Client: The target is a lantibiotic dehydratase N-terminal domain-containing protein from Catellatospora. Its site is a set of strands with exposed hydrophobic side chains, bordered by arginine-rich loops.

The target sequence, possibly a single domain, is: MTGPARRPGPAGHTSSGGEARQPDPADQPGGLARRQEELVRSLVAGAVTPQGFDPGAVAATRDALLRKRAEEVARHWPRLAASAASHQGGWPAAFGAWASGRAPQGSLRDGWDYSRALPPRDPAAARELALRELLWAYDGLTAPKPRRGPALRLHAGELFVRWRGRALTRPLRRAR

The starting 64-residue minibinder is: MTKKEFKKELKKMAGDFASVNYFIDDDEPLDQLYKAYELGYTAKETYDALAAFIREEAEKKGLQ

In silico complex, binder last:
Amino acid sequence: MTGPARRPGPAGHTSSGGEARQPDPADQPGGLARRQEELVRSLVAGAVTPQGFDPGAVAATRDALLRKRAEEVARHWPRLAASAASHQGGWPAAFGAWASGRAPQGSLRDGWDYSRALPPRDPAAARELALRELLWAYDGLTAPKPRRGPALRLHAGELFVRWRGRALTRPLRRAR
Amino acid sequence: MTKKEFKKELKKMAGDFASVNYFIDDDEPLDQLYKAYELGYTAKETYDALAAFIREEAEKKGLQ
Repeated sequence: MTGPARRPGPAGHTSSGGEARQPDPADQPGGLARRQEELVRSLVAGAVTPQGFDPGAVAATRDALLRKRAEEVARHWPRLAASAASHQGGWPAAFGAWASGRAPQGSLRDGWDYSRALPPRDPAAARELALRELLWAYDGLTAPKPRRGPALRLHAGELFVRWRGRALTRPLRRAR
Repeated sequence: MTKKEFKKELKKMAGDFASVNYFIDDDEPLDQLYKAYELGYTAKETYDALAAFIREEAEKKGLQ
């Protein structure tokens, strides 16, 4: 199965620093490759539209990319995405409003950062987040890392336990 | 009770149960267990849930 892996990633996705300190790209001799790179940074990281490109077409492309990112996040965070079904415009609109001007950090992290900014009230989405917190360590500063040791999460009266590669839940029993 | 007192109660119930002590002795899992106390669960209720999980996993591995 070679579908998405056969597309080259955007070259501008290597953008560890989004903004160029260079002169206005439209004024540079040097041609199309530099302007294309700056366009990619504008589309991915929200940098200013470079001179010589149609702002309406750039905006439409940004919107399409945000919808694609929303779909990728929904595959990793299906309960979070489903929780926005009643939002005006559904999950793509809810995610897109948050993600606009934010460079992608990958679907796991993007969904997590969304949830940190907009804590889920939907019980299934909140439970999904608790499972991610059981399986991954994430401090908001660097990419989430798989946990290597035992982990616990208390969620909605259930104790979620990961031990020796297994994840199970057990309800806490209240004393009368 | 304080988190320190809560940990002491859990340690008392665990005794030498190494697998349970591994969770109690790690700050992050202990913080999660203490949240149960803040929600009104007793130390015993919390211990019983954790210990039951570990006993079930030990039985599965012992049967294999």

How do they fit together?

Consultant: The structures and every change in binding are computed, not measured. Binder F23, L33 and F53 cover a patch formed by target L152, L159, V161, W163 and L168. Around it, binder E28, E56 and E57 pair with target R147, R170 and R166, respectively. Throughout, residues numbered above 64 are the target's.

Client: Binder E57, in helix 4, lies against target W163 and L168 besides pairing with R166. Does E57D make the association less stable?

Consultant: No, predicted stability is about the same, so the starting design stays. The shorter aspartate loses L168 and R166 but hydrogen-bonds to W163. Binder F23 also reaches A151, and K61 bonds to the R164 backbone, so gains may offset losses.

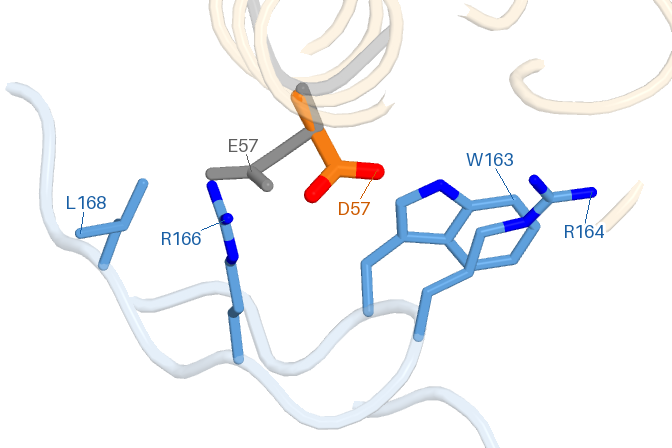
E57D is shown with target W163, R164, R166 and L168, the old side chain in gray, the new in orange and target residues in blue. In every panel, a dashed line is a polar contact in that particular model; the description keeps to bonds found in a majority of the models.

Client: Also in helix 4, T46 grazes target L172 and K61 grazes R164. Is T46V+K61E a stronger or weaker binder than the start?

Consultant: Stronger, by prediction, and it becomes the best design so far. E61 forms a salt bridge with R164 and a hydrogen bond to W163, while V46 has no lasting contact. Binder K60 no longer sits near the like-charged R166, though E45 loses R173. Reversing a charge beside an arginine plausibly helps, but neither substitution is tested alone.

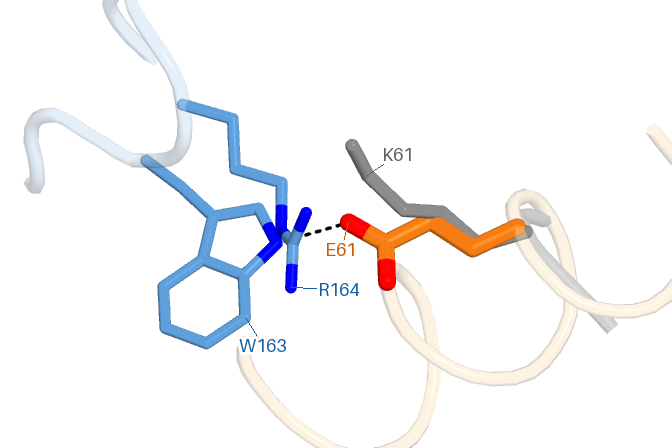
K61E is shown with target W163 and R164.

Client: Q32, in helix 3, touches target L152 and R153 and hydrogen-bonds to the L154 backbone, while E61 holds W163 and R164. What's the binding verdict on Q32M+E61R?

Consultant: Very unfavorable: predicted binding is far weaker. The mutant has no reliable placement, so its contacts are unknown. Methionine cannot replace the amide's hydrogen bonding, and arginine would face another positive charge at R164; either could matter.

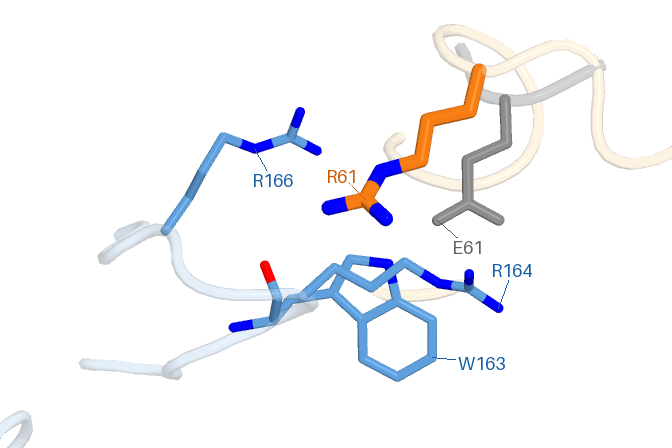
E61R is laid onto the earlier design's pose, with target W163, R164 and R166.

Client: Does Q32S+E61I, replacing those same partners of target L154 and R164, make the association less stable?

Consultant: Yes, it is predicted to be far less stable, again without a trustworthy bound arrangement. Serine may be too short to reach the L154 backbone, and isoleucine cannot form a salt bridge. Their effects cannot be separated here.

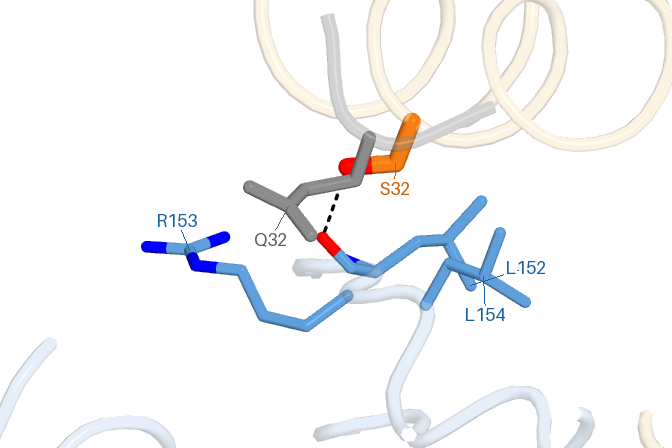
Q32S is shown with target L152, R153 and L154.

Client: Binder loop residue Y41 rests against target L172 and R174, and A49 in helix 4 only brushes R170 and L172. Is Y41Q+A49Y stronger or weaker than the best design so far?

Consultant: Weaker, as modelled. Q41 hydrogen-bonds to the R173 backbone, and Y49 bonds to the P171 backbone while touching P171 and L172. However, the ring contacts at 41 disappear, binder L33 loses L159, and E61 fits less closely against R164. The new hydrogen bonds apparently do not repay the lost packing.

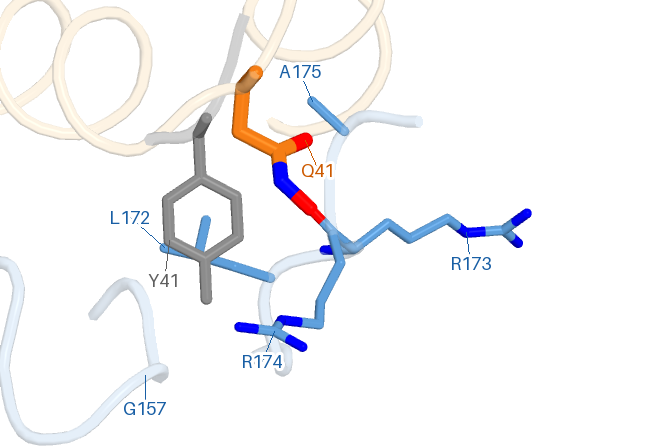
Y41Q is shown with target G157, L172, R173, R174 and A175.

Client: Y22, in helix 2, leans on target P150. What's the binding verdict on Y22F?

Consultant: Unfavorable: weaker predicted binding. Phenylalanine still meets P150, and the only contact lost is the packing of binder E61 against R164, elsewhere in the interface. The hydroxyl seems to matter, but the local contacts do not show why.

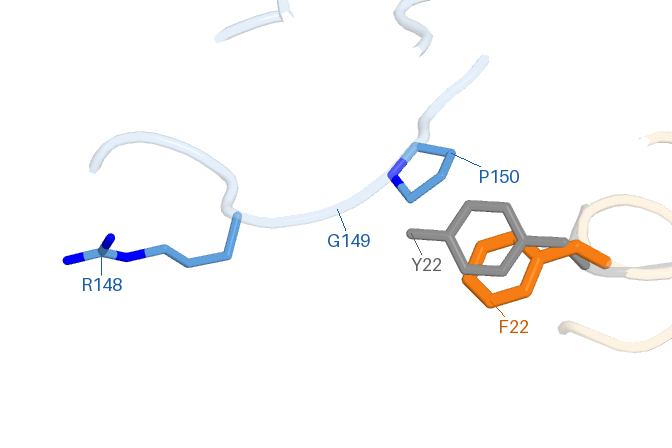
Y22F is shown with target R148, G149 and P150.

Client: Its neighbor F23 nestles among target P150, L152, V161 and W163. Does F23H make the association less stable?

Consultant: Yes, far less stable in the prediction, with no dependable pose. Histidine keeps a flat ring but is smaller and more polar. Burying its nitrogens among hydrophobic side chains probably costs their interactions with water and returns little.

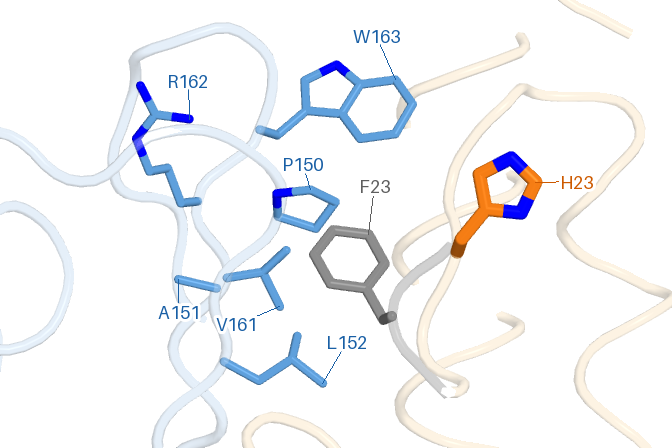
F23H is shown with target P150, A151, L152, V161, R162 and W163.

Client: A58, in helix 4, makes no consistent target contact. Is the A58L mutant a stronger or weaker binder?

Consultant: It is predicted to be stronger, so A58L joins T46V+K61E in the best design so far. Leucine just reaches target W163. It may extend the hydrophobic cover over that ring, although so light a contact is an incomplete explanation.

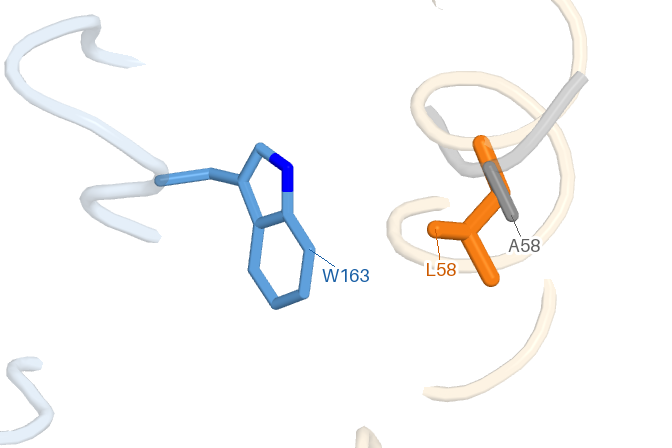
A58L is shown with target W163.

Client: A36, in helix 3, sits against target L154. What's the binding verdict on A36S?

Consultant: Strongly unfavorable: computed binding is much weaker. Serine only skims L154 and L172, while binder Y22 picks up W163, suggesting a shift in the fit. A hydroxyl is probably poorly tolerated where a methyl group meets leucine, and serine also favors helices less than alanine does.

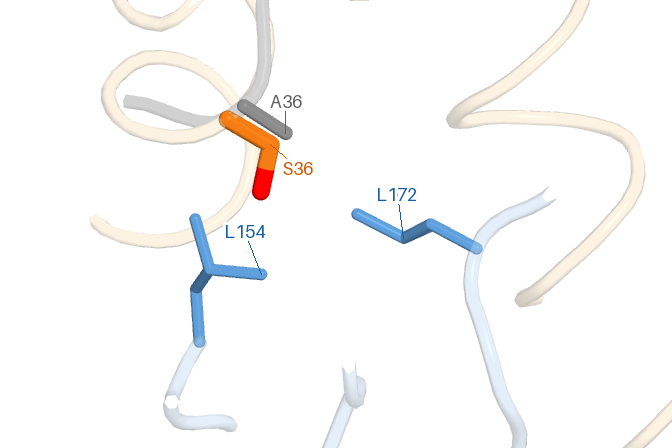
A36S is shown with target L154 and L172.

Client: K35, in the same helix, has a glancing contact with target L154, and Y41 now lies along L172, R173 and R174. Does K35Y+Y41N make the association less stable?

Consultant: Yes, it is expected to be far less stable, and no convincing complex emerges. Asparagine lacks the broad ring that lies against the target loop, and tyrosine at 35 might crowd its surroundings. Either substitution could be responsible.

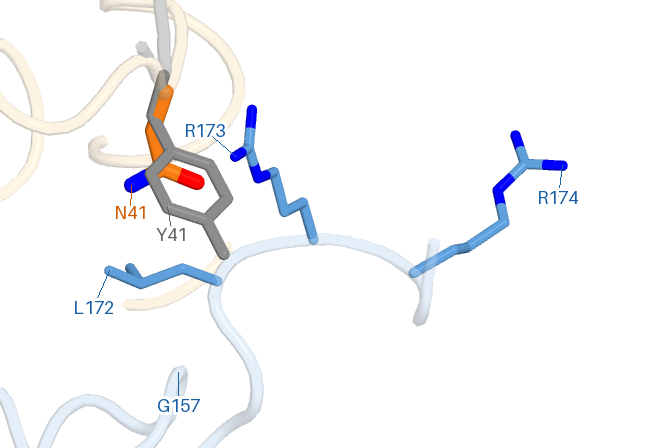
Y41N is shown with target G157, L172, R173 and R174.

Client: Back in helix 4, E57 touches target W163 and L168 and pairs with R166, while K60 has no regular partner. Is E57N+K60H stronger or weaker than the best design so far?

Consultant: Weaker, according to the prediction. N57 keeps only W163, and H60 finds no steady contact. Aspartate at 57 also gives up L168 and R166, without a penalty in the starting design, but it keeps the charge and adds a hydrogen bond. Asparagine does neither, which may explain the difference, though K60H could contribute.

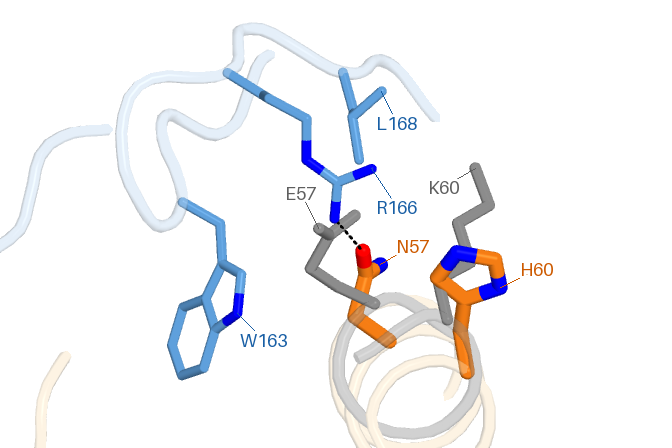
E57N+K60H is shown with target W163, R166 and L168.

Client: F53, in helix 4, contacts target V161, L168 and R170. What's the binding verdict on F53I?

Consultant: Favorable: stronger predicted binding, and F53I is carried forward with T46V+K61E+A58L. Isoleucine touches the same residues, so the contacts alone do not explain the gain. A compact, branched side chain may sit more comfortably against these strands than a ring.

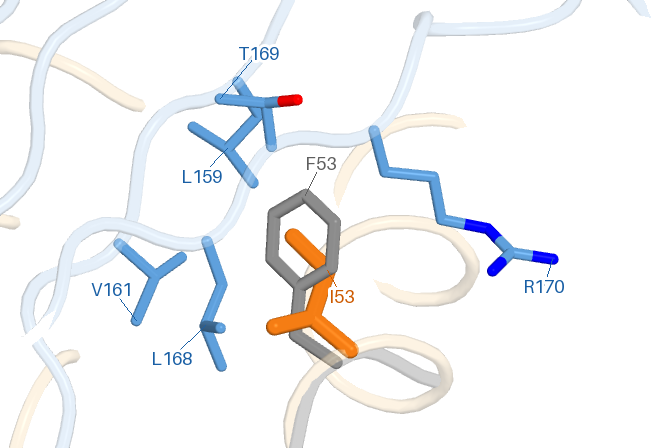
F53I is shown with target L159, V161, L168, T169 and R170.

Client: E45, earlier in that helix, lies beside target R173, R174 and A175 and hydrogen-bonds to the A175 backbone. Does E45D make the association less stable?

Consultant: No, modelled stability is about the same, and E45 stays. Aspartate preserves all those contacts, including the hydrogen bond. This loop near the target's end can probably accommodate either length of acidic side chain.

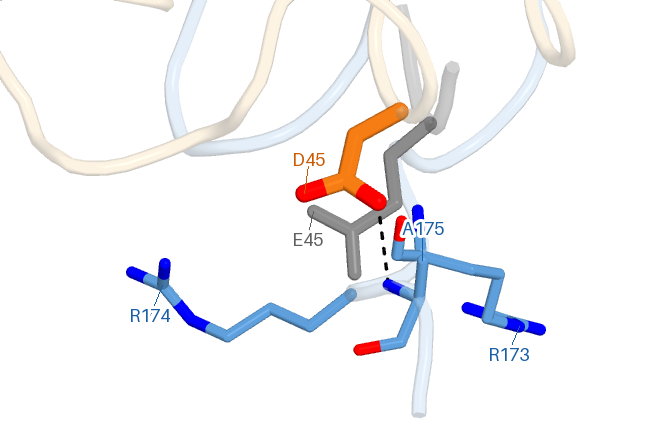
E45D is shown with target R173, R174 and A175.

Client: Binder Y22 meets target P150, and Q32 meets L152, R153 and the L154 backbone. Is Y22D+Q32S a stronger or weaker binder?

Consultant: Weaker, as computed. D22 has no sustained contact, while S32 touches L152 and bonds to its backbone instead. Binder D26 and P29 lose P150, F23 loses A151, and K60 comes near the like-charged R166. The region around P150 appears to loosen, though the blame cannot be divided.

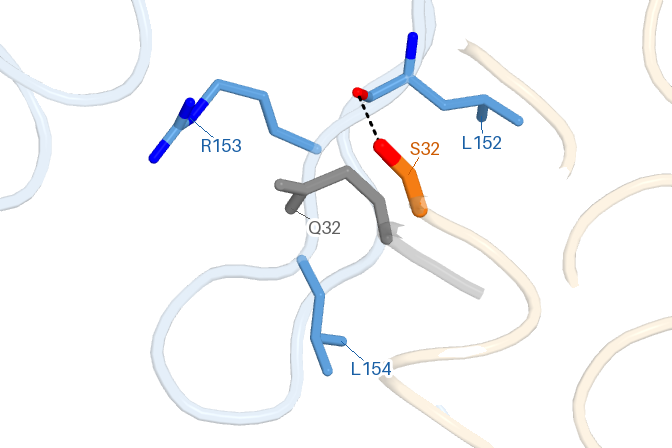
Q32S is shown with target L152, R153 and L154.

Client: With Y22 against target P150 and Y41 against L172 and R174, what's the binding verdict on Y22T+Y41F?

Consultant: Unfavorable: binding is predicted to weaken. Both new side chains keep those partners, but binder D26 loses P150, and P29 loses P150 and L152. That resembles the previous mutant and suggests tyrosine at 22 supports nearby packing. A cost from removing the hydroxyl at 41 remains possible.

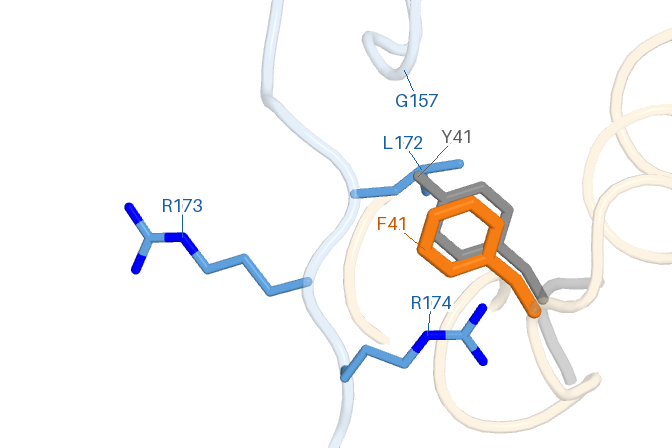
Y41F is shown with target G157, L172, R173 and R174.

Client: D26, in the loop between helices 2 and 3, also touches target P150. Does D26L make the association less stable?

Consultant: Yes, the modelled association is less stable. Leucine still touches P150, but binder P29 loses that contact and F23 loses A151. Aspartate often supports turns, so it may shape this loop in a way that a more hydrophobic residue cannot.

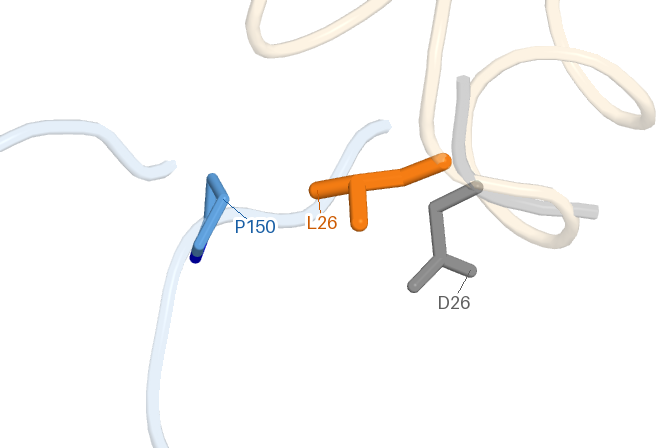
D26L is shown with target P150.

Client: Binder Q32 still lies across target L152 and R153 and bonds to the L154 backbone. Is Q32E stronger or weaker than the best design so far?

Consultant: Neither, it is predicted to be about on par, so Q32 stays. Glutamate has nearly the same shape, keeps those contacts and adds a salt bridge with R153. The cost of drawing a charge out of water may cancel that attraction.

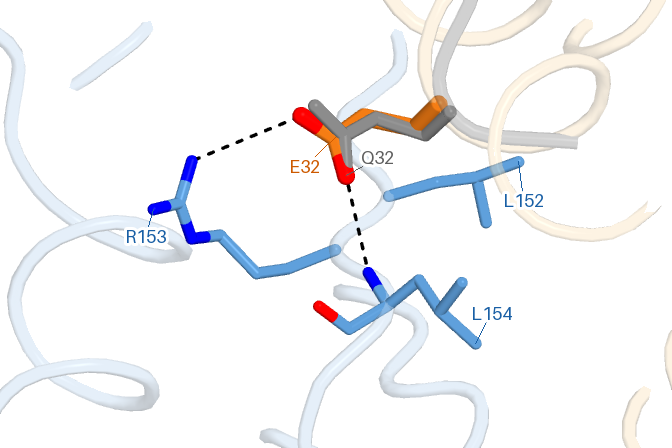
Q32E is shown with target L152, R153 and L154.

Client: Binder F23 now touches target P150, A151, L152, V161 and W163. What's the binding verdict on F23M?

Consultant: Very unfavorable: far weaker predicted binding. Methionine retains only P150 and L152, although binder I53 gains L159. Together with F23H, this suggests that neither hydrophobicity nor a ring is enough alone, and that the pocket suits a broad, nonpolar ring.

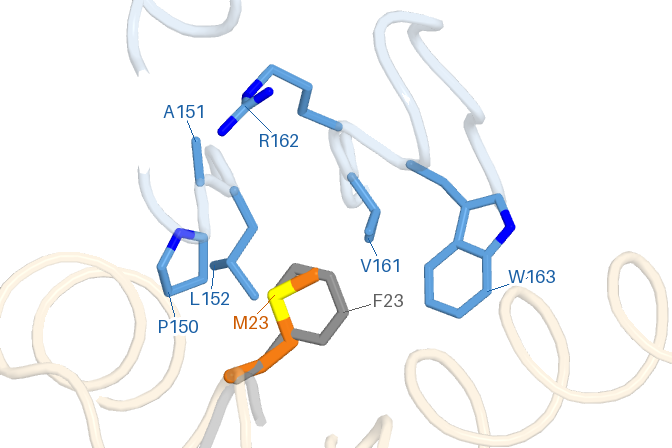
F23M is shown with target P150, A151, L152, V161, R162 and W163.

Client: Which design comes out best overall?

Consultant: The one carrying T46V+F53I+A58L+K61E. It is predicted to bind far better than the start, and its interface is modelled with confidence.

Its sequence is: MTKKEFKKELKKMAGDFASVNYFIDDDEPLDQLYKAYELGYTAKEVYDALAAIIREELEKEGLQ

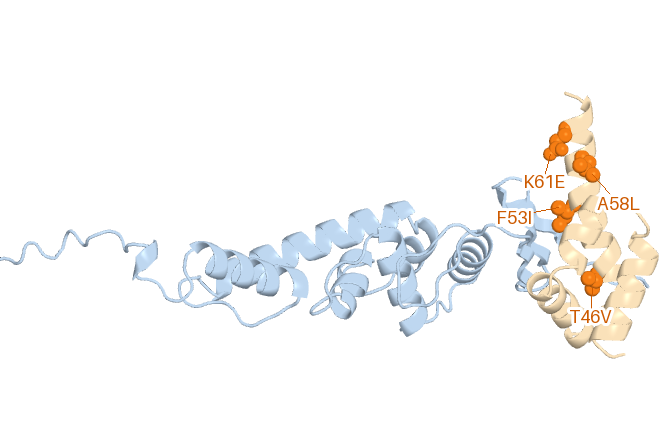
The whole final complex is shown with the target in pale blue, the binder in pale orange and side chains that differ from the start as orange spheres.

Client: What does this target want from a binder?

Consultant: The predictions favor a closely fitted hydrophobic center. On the binder, that means phenylalanine at 23 among target L152, V161 and W163, a small alanine at 36 against L154, isoleucine at 53 over V161 and L168, and leucine at 58 beside W163.

Around that center, they favor acidic residues facing the target's arginines: E57 toward R166 and E61 toward R164, although the evidence for E61 comes only from paired substitutions. The salt bridges of E28 and E56 are present but untested. Glutamine or glutamate at 32 reaches the L154 backbone, and either acid serves at 45, as it does at 57 in the starting design. Y22 and D26 are preferred beside target P150, and tyrosine is the safest choice at 41, though it is never changed alone.

The predictions argue against polar substitutions at 23 or 36, a flexible chain in place of F23, replacing Y22, leucine at 26 and, less certainly, removing the negative charge at 57 or 61. An added hydrogen bond or salt bridge does not by itself improve predicted binding, so each should be weighed against what happens to the packing around it.